Designing a nanobody against the copper chaperone PCu(A)C

The site on the copper chaperone PCu(A)C from Caulobacterales posed a mixed chemical problem. Its strands presented alanine, valine and leucine, which are favorable to bury, while the neighboring loops carried acidic side chains, which are costly to take out of water without polar partners. A binder had to accommodate both.

The target sequence was: MRGWMALALLAVALSGCATAPTPMTWAFSADRQEGAKLALGVPDTDDVLLVAVCEPQSGEISLTIVGRPNDAAVLELHSGKIWQRYAGAGIGGGDSIVGAMDIQFHLRADDPVLAQVADTGELTLVLGARRQILPNGFASEHDFITACRARP

The starting nanobody, 122 residues long, was: ELQLVESGGGLVQAGGSLTVSCAASGFTFSDYAMGWSRQAPGKERELVAGISSSGKTLYADTVKGRFTISRDNAKNTLYLQMNSLKPEDTAMYYCARGLFGGGLRLILYDYWGQGTQVTVSG

Predicted starting complex, target first:
């Protein structure tokens, strides 16, 4: 019959460690006082990979890669076949988290790689030896990059 | 218009208790993480407590066991109950809205209130 077969499958699935890690999600906000922000992290946790901020319509984006002790000062962003390299500087951990190391990069909203991200939601980070394909967050990525573009 | 308005600060003796509140408006409060930060004179601002949209909480080690963050989504209000207060808890306390999660990194928060002063004497 059916019940005990489901239990066996459940036990194997839960113990297998083949399941994907808890997915990261994108969050976007824009406010006149605080500007526009985009973040990628694990919901309901302190596990955040990146935060990007801009003054709307400034054309300039500050991207922070969060909590990486083995962080190279060079970041590549890739979207499809388009990519760009950025040099950055380490900043200390966040004001509330002692000992974490963050790295900040300056991007321009009109960089061709960001135009591709805004159109497709496709983004891969290369930081040092690590390559990380990010979940597609098209609406959030699109709205943030669009908000940051300089006035015509 | 997005607003965060703190209240309830004041002077309290060491060992005492105090609750500060934050009234939120201009956004769907229940959809956001919220947090409390503080800044003492000459010190960097720090997150002391955070609460996710689902109610999960995190605390800085310096306040864990003494402070309790809570939220009332029906009243759009965030609370911080502070017990066993010490002189080093003296600071301006700021309400903050988070992008997601109730983490303790300042960069995760996208809007800040004007603050309410808490002074612990003794």
């Amino acid at each position: 019959m059916r019940g005990w077969m489901a239990l066996a499958l459940l036990a194997v699935a839960l113990s297998g460690c083949a399941t994907a890690p808890t997915p990261m999600t994108w969050a976007f906000s824009a406010d006149r006082q605080e500007g526009a922000k985009l973040a990628l992290g694990v919901p309901d946790t302190d596990d955040v990979l990146l935060v990007a901020v801009c003054e709307p319509q400034s054309g300039e984006i500050s991207l922070t890669i969060v909590g990486r002790p083995n962080d190279a000062a060079v970041l590549e962003l890739h979207s499809g076949k388009i990519w760009q390299r950025y040099a950055g500087a380490g900043i200390g951990g966040g004001d509330s988290i002692v000992g974490a190391m963050d790295i900040q990069f300056h991007l321009r909203a009109d960089d061709p790689v960001l135009a591709q991200v805004a159109d497709t939601g496709e983004l891969t980070l290369v930081l040092g030896a690590r390559r990380q394909i990010l979940p597609n967050g098209f609406a959030s990525e699109h709205d943030f990059i669009t908000a940051c573009r300089a006035r015509p | 218009e997005l607003q965060l308005v703190e209240s309830g600060g004041g002077l309290v003796q060491a060992g005492g208790s105090l609750t500060v509140s934050c009234a939120a408006s201009g956004f769907t409060f229940s959809d956001y993480a919220m947090g409390w930060s503080r800044q003492a004179p000459g010190k960097e601002r720090e997150l002391v407590a955070g609460i996710s949209s689902s109610g999960k909480t995190l605390y800085a080690d310096t306040v864990k066991g003494r402070f309790t963050i809570s939220r009332d989504n029906a009243k759009n209000t965030l609370y911080l109950q502070m017990n066993s207060l010490k002189p080093e808890d003296t600071a301006m306390y700021y309400c903050a809205r988070g992008l997601f999660g109730g983490g303790l990194r300042l960069i995760l928060y996208d809007y800040w209130g004007q603050g309410t002063q808490v002074t612990v004497s003794g």

Every structure, and every gain, loss or tie in binding, was computed rather than measured. Residues were numbered sequentially along each chain, without an antibody numbering scheme. Each round edited the running best and was compared with it.

At the start, the binder's CDR3 loop made most of the contacts. Its F100 lay on target A27, A39 to V42 and V48, its R105 formed a salt bridge with target D102, and its I107 and L108 rested on target valines. In CDR2, S52 sat against target D44.

Round 1 combined A33T in CDR1 with L108G and Y109F in CDR3, and what they did to predicted binding was weaken it greatly. No reliable placement of the binder emerged. Previously L108 had rested on target V48, Y109 had made a backbone hydrogen bond to target K37, and A33 had lacked a steady contact. Glycine may have removed useful packing and loosened the loop, but the edits were not separated.

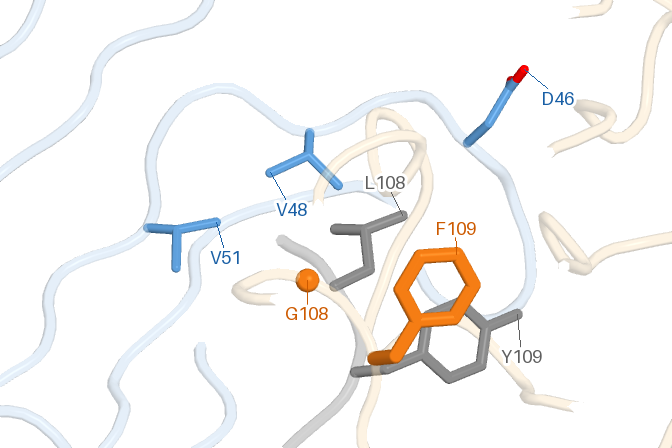
L108G and Y109F near target D46, V48 and V51, with old side chains gray, new ones orange and target residues blue. These views use one predicted model apiece and draw its polar contacts as dashes; the description keeps to bonds found in a majority of the models.

Round 2 made G103R in CDR3, and in terms of predicted binding the variant was impaired. G103 had only grazed target D46. Although arginine might seem a natural partner for that aspartate, the complex could not be modelled with confidence, so the contacts offered no explanation.

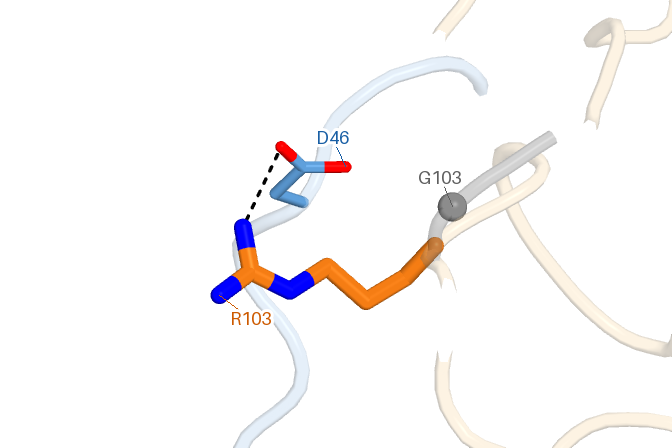
G103R beside target D46.

In round 3, following S52T in CDR2 and G101N and G102F in CDR3, predicted binding was enhanced. The binder shifted on the target. Where G102 had made no steady contact, F102 covered target A27, A39 to P43 and V48, taking over G41, V42 and V48 from binder F100. An aromatic ring plausibly suited this patch of small and nonpolar residues.

Binder N101, replacing a glycine that had only brushed the target, bonded to target D44 both backbone to backbone and through a further hydrogen bond. T52 kept the serine's packing on D44, added a hydrogen bond to it and reached target T45. Binder S53 and S54 also gained backbone bonds to D44, and framework L47 met target I97. No single edit could be credited, and all three were carried forward.

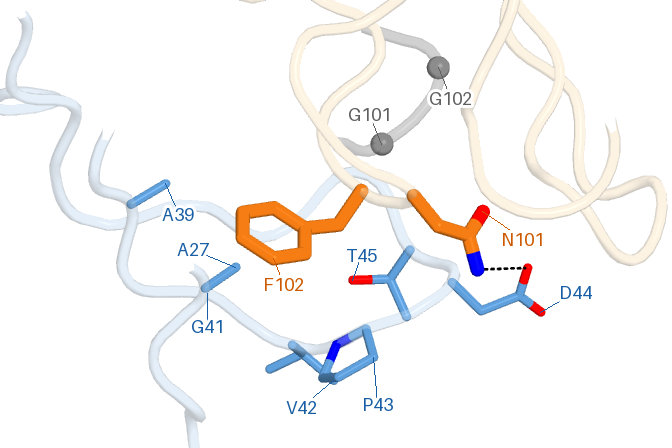
G102F and G101N near target A27, A39 and G41 to T45, with the old binder laid onto the new pose.

In round 4, with L99A in CDR3, the binder was predicted to hold the target more tightly. L99 had leaned on target K37, whereas A99 merely brushed target S29. Binder I107 gained a backbone hydrogen bond to K37 and packing on target V51, and binder F100 reached S29. Binder R97 lost a salt bridge with target E34 but also its closeness to the like-charged K37, and binder N101 lost a hydrogen bond to target D44. The smaller side chain may have let its neighbors settle against the strands. L99A was kept.

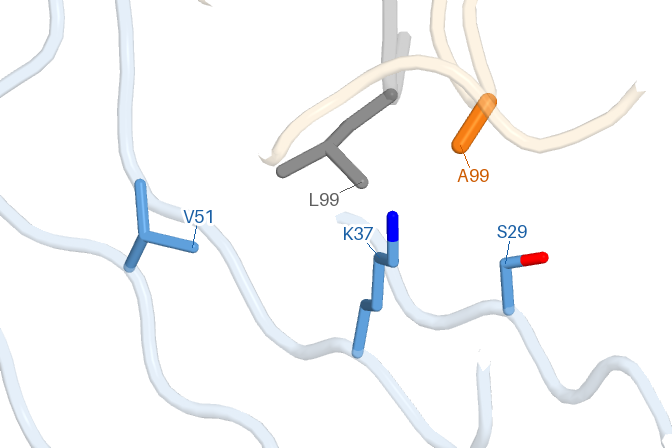
L99A with target S29, K37 and V51.

Round 5 brought S54R and L58S in CDR2 and Y109D in CDR3, and the upshot was far worse predicted binding. The binder's position became uncertain. S54 had hydrogen-bonded to target D44, L58 had covered target I97 and V98, and Y109 had made a backbone bond to target K37. Crowding at D44 or the loss of nonpolar surface could each have contributed.

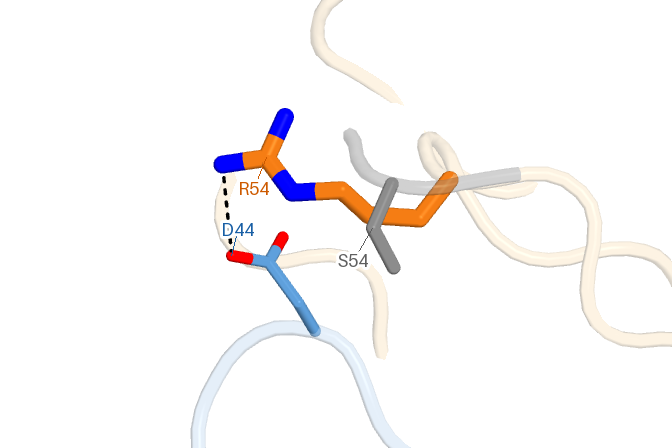
S54R beside target D44.

In round 6, F100L in CDR3 seemed to diminish predicted affinity sharply. F100 had spanned target A27, F28, S29, K37 and A39, and leucine retained all but K37. CDR2 also suffered: S53 and K56 lost hydrogen bonds to target D44, and T52 left target T45. The broad ring may therefore have helped position the binder as a whole.

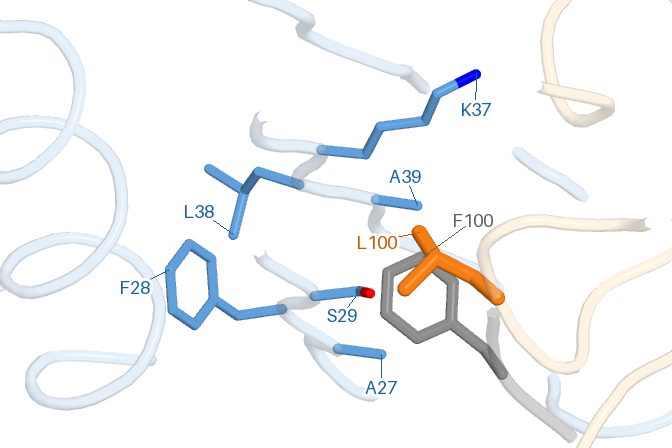
F100L against target A27 to S29 and K37 to A39.

Round 7 made S54Y in CDR2, and its computed effect was to weaken binding. Serine had hydrogen-bonded to target D44, while tyrosine only lay against it. Binder T52, S53 and K56 lost hydrogen bonds to that aspartate too, suggesting that the ring was too bulky for the close polar arrangement around it.

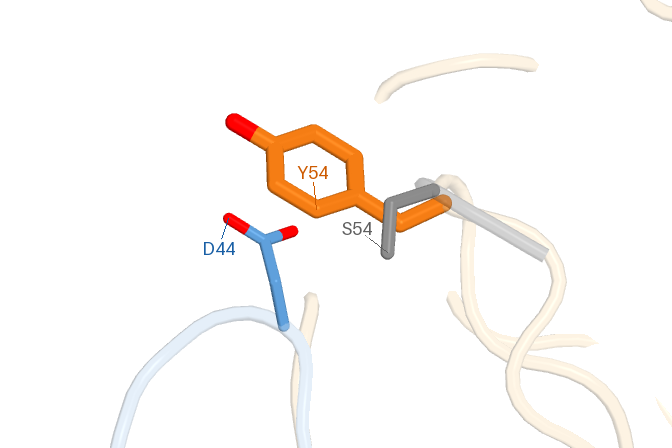
S54Y beside target D44.

Round 8 joined T52S and L58F in CDR2 to L108I in CDR3, and the variant's modelled binding was badly impaired. T52 had engaged target D44 and T45, L58 target I97 and V98, and L108 target V51. Each edit changed shape while preserving chemical character, but without a trustworthy structure the cause stayed unresolved.

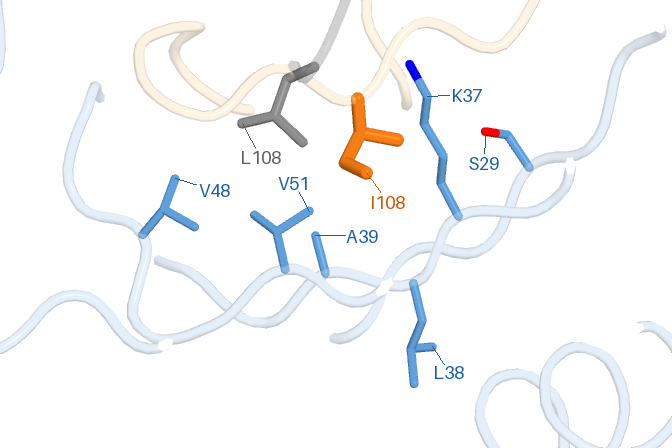
L108I with target S29, K37 to A39, V48 and V51.

In round 9, following A33T alone in CDR1, computed binding was enhanced. Neither alanine nor threonine touched the target steadily, so the contacts did not explain the gain. A33T joined the running best. It had also been part of round 1, on an earlier design, which showed that a losing combination could contain an edit worth retesting.

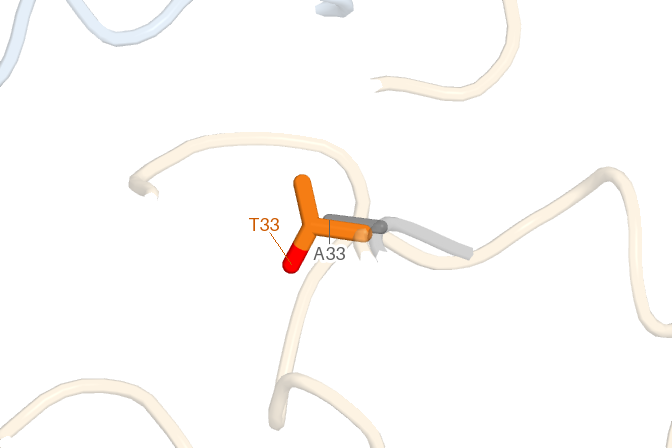
A33T, with no target residue close enough to be drawn.

In round 10, with T52Y and K56T in CDR2 and F100M in CDR3, the binder was expected to bind far less tightly. Y52 bonded to the backbone of target T45 and D46 but gave up the hydrogen bond to target D44. T56 lost the lysine's salt bridge and hydrogen bond with D44, and M100 traded target S29 for L38. Fresh contacts, including a bond from binder N101 to D44, apparently did not offset the disturbed CDR2 bonds, the missing ring at position 100, or both.

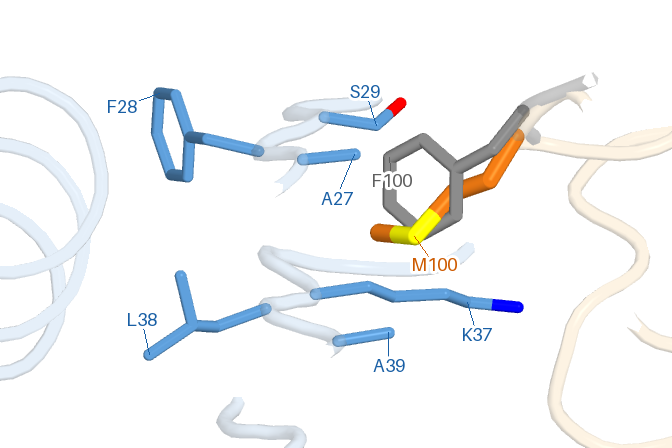
F100M against target A27 to S29 and K37 to A39.

Round 11 tried R105H in CDR3, and the verdict was about the same predicted binding. Arginine had lain on target V66 and V98 and paired with target D102. Histidine instead hydrogen-bonded to target D46 and rested on target I97, V98 and G99, while binder I107 also reached I97. These contacts may have made up for the salt bridge. The running best retained R105.

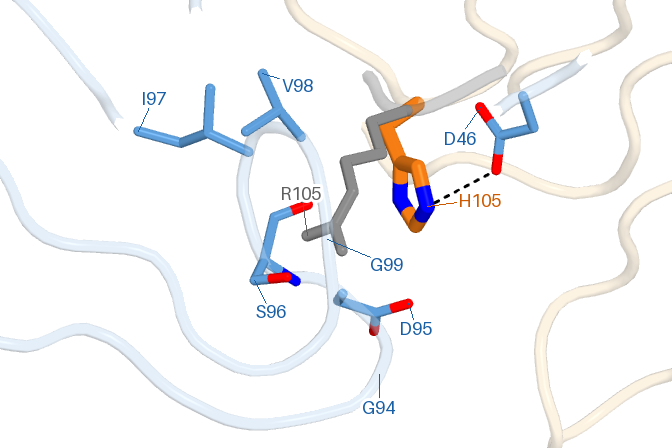
R105H with target D46 and G94 to G99.

In round 12, F100H in CDR3 seemed to cut modelled affinity severely. Histidine stayed on target A27 and F28 but lost S29, K37 and A39. Binder K56 also lost its salt bridge with target D44, and binder N101 its contact with target P43. Taken with the leucine result, this suggested that the position needed a side chain at once large, flat and nonpolar.

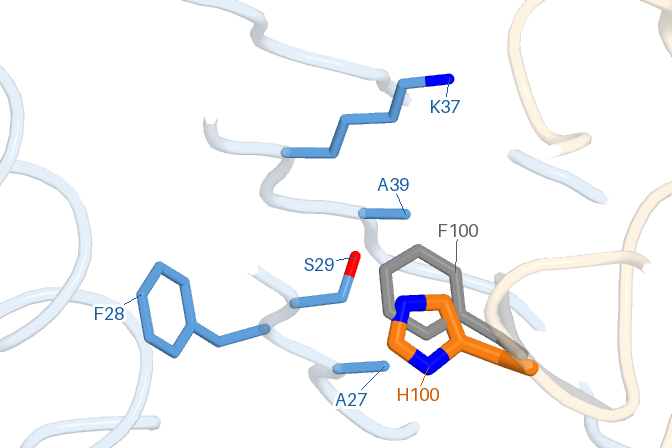
F100H against target A27, F28, S29, K37 and A39.

Round 13 combined T52S in CDR2 with N101G and Y109F in CDR3, and what these did to computed binding was weaken it greatly. No dependable pose was found. T52 and N101 had both bonded to target D44, and Y109 to target K37. Undoing part of round 3 may have loosened the hold on D44 even with binder F102 present, although Y109F could not be excluded as a cause.

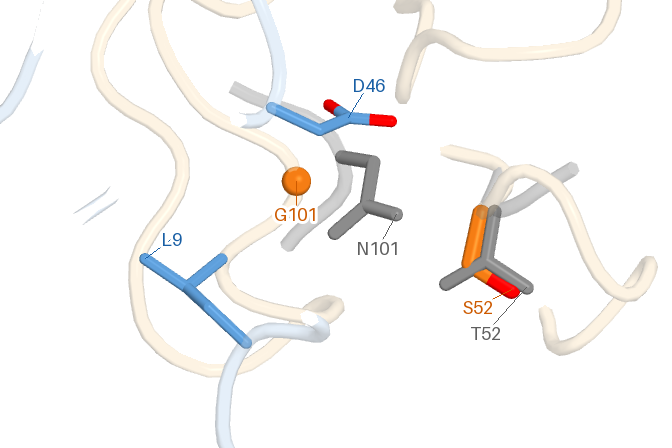
N101G and T52S with target L9 and D46, with the old binder laid onto the new pose.

Round 14 made L58F and Y59F in CDR2 and L108W in CDR3, leaving the variant heavily impaired in predicted binding. L58 and Y59 had only skimmed the target around I97, whereas L108 had fitted against target V48 and V51. Tryptophan might have been too large there, but the new complex was too uncertain to show it.

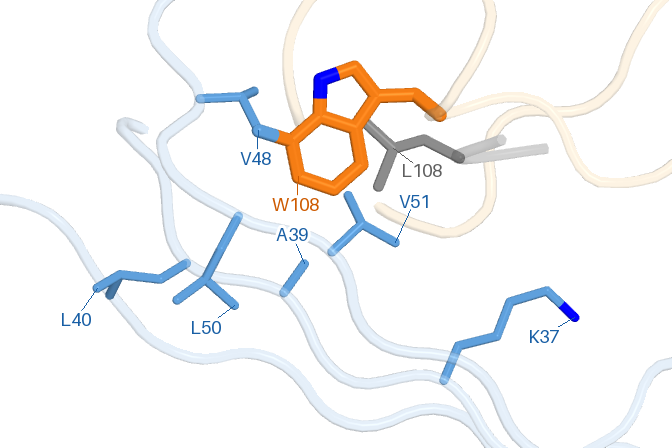
L108W with target K37, A39, L40, V48, L50 and V51.

In round 15, following G103I in CDR3, predicted binding was greatly reduced. By this stage G103 made a backbone-to-backbone hydrogen bond with target T45, whereas isoleucine only grazed T45 and D46. Despite some gains elsewhere, binder S53 and S54 lost their backbone bonds to target D44. Since arginine had also fared worse in the starting design, this position probably depended on glycine's small size or backbone freedom.

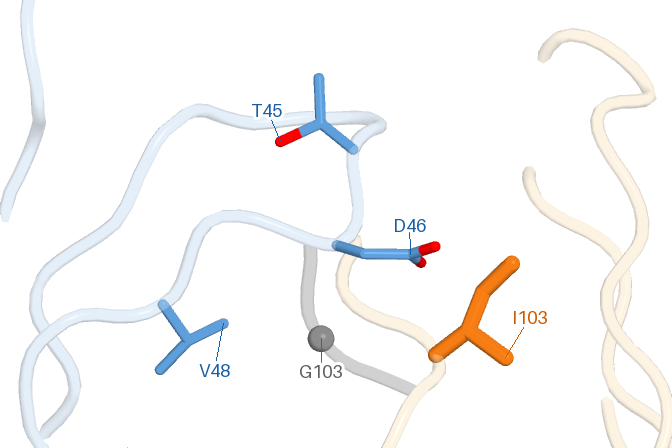
G103I near target T45, D46 and V48.

In round 16, with D110R in CDR3, the modelled binder appeared to bind far less tightly. Aspartate had sat against target E34, so reversing the charge might have looked helpful. Arginine, however, lay against both E34 and target K37 without forming a salt bridge. Binder N101 left target P43 and binder L108 left target V48, though binder L106 met target D95. A long, positive side chain beside K37 may have displaced the loop.

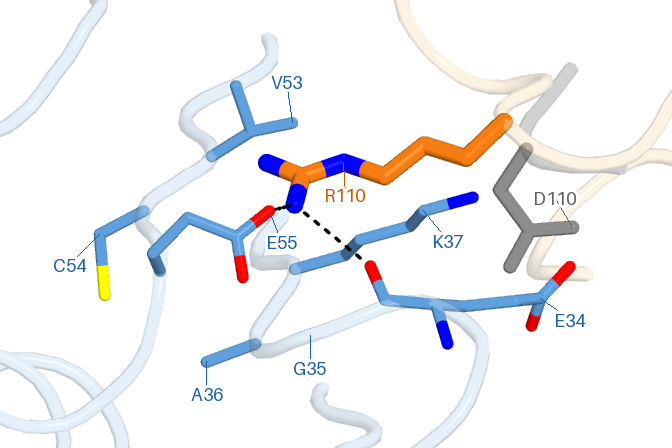
D110R near target E34 to K37 and V53 to E55, with the old binder laid onto the new pose.

Round 17 brought T52N and K56R in CDR2 and R105W in CDR3, and the result was much worse computed binding. W105 spread over target V51, T64, V66, S96, V98 and D102 and hydrogen-bonded to S96, at the expense of the salt bridge. N52 bonded to the backbone of target D44, but R56 scarcely reached that residue, and binder S53 and S54 lost their bonds to it. Broader packing elsewhere seemingly could not replace that polar grip.

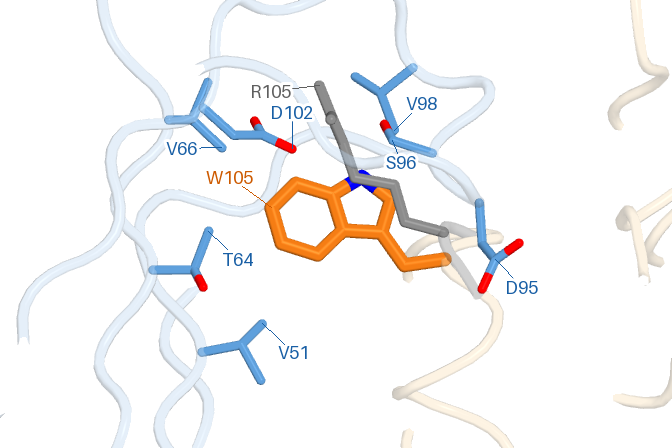
R105W with target V51, T64, V66, D95, S96, V98 and D102.

In round 18, F100I, L104H and D110H, all in CDR3, seemed to diminish expected affinity drastically. The binder could not be placed reliably. F100 had covered the target strands around A27 and A39, L104 had packed against target D46 and made a backbone bond to it, and D110 had touched target E34. Losing the ring fitted the earlier results at position 100, but the other edits may have contributed.

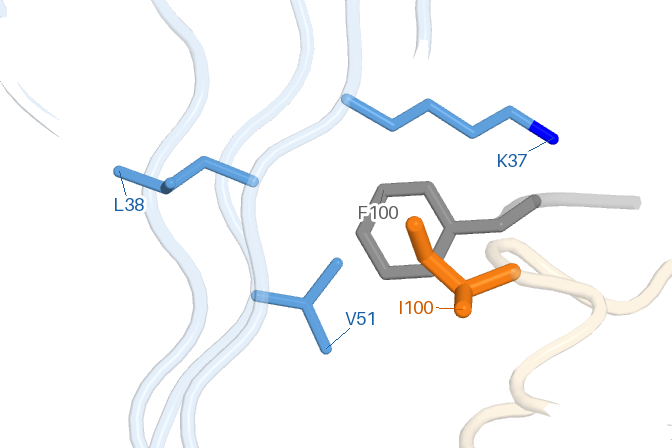
F100I near target K37, L38 and V51, with the old binder laid onto the new pose.

The overall best was the design from round 9, carrying A33T, S52T, L99A, G101N and G102F. It was predicted to bind far better than the start, and its interface was modelled with confidence.

Its sequence was: ELQLVESGGGLVQAGGSLTVSCAASGFTFSDYTMGWSRQAPGKERELVAGITSSGKTLYADTVKGRFTISRDNAKNTLYLQMNSLKPEDTAMYYCARGAFNFGLRLILYDYWGQGTQVTVSG

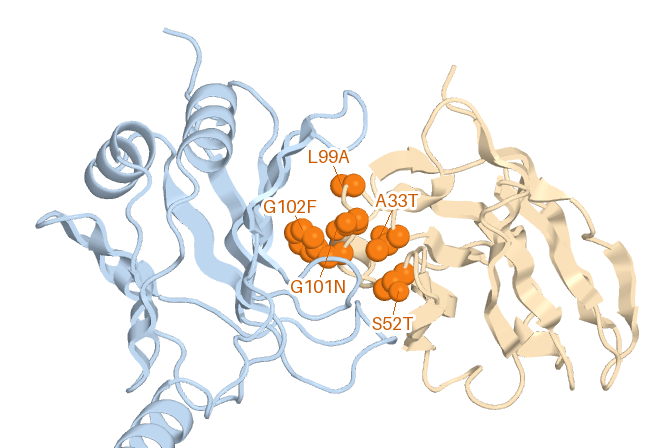
The whole final complex, with the target pale blue, the binder pale orange and side chains that differ from the start as orange spheres.

The predictions favored a binder that laid aromatic rings on the target's strands and surrounded target D44 with hydrogen bonds. Binder F100 and F102 supplied the rings, with the direct evidence strongest for F100. Compact polar residues at binder T52, S53, S54 and N101, together with the positive K56, held D44, while binder G103 and L104 continued the backbone bonding along target T45 and D46. Aliphatic I107 and L108 covered the target's valines. A small residue at binder position 99 and threonine at 33 were each favored, and position 105 accepted histidine as well as arginine.

The predictions disfavored smaller or more polar replacements for binder F100, bulk at positions 54 and 103, and arginine at 110. Above all, they argued against gaining new contacts at the cost of the hydrogen bonds between CDR2 and target D44.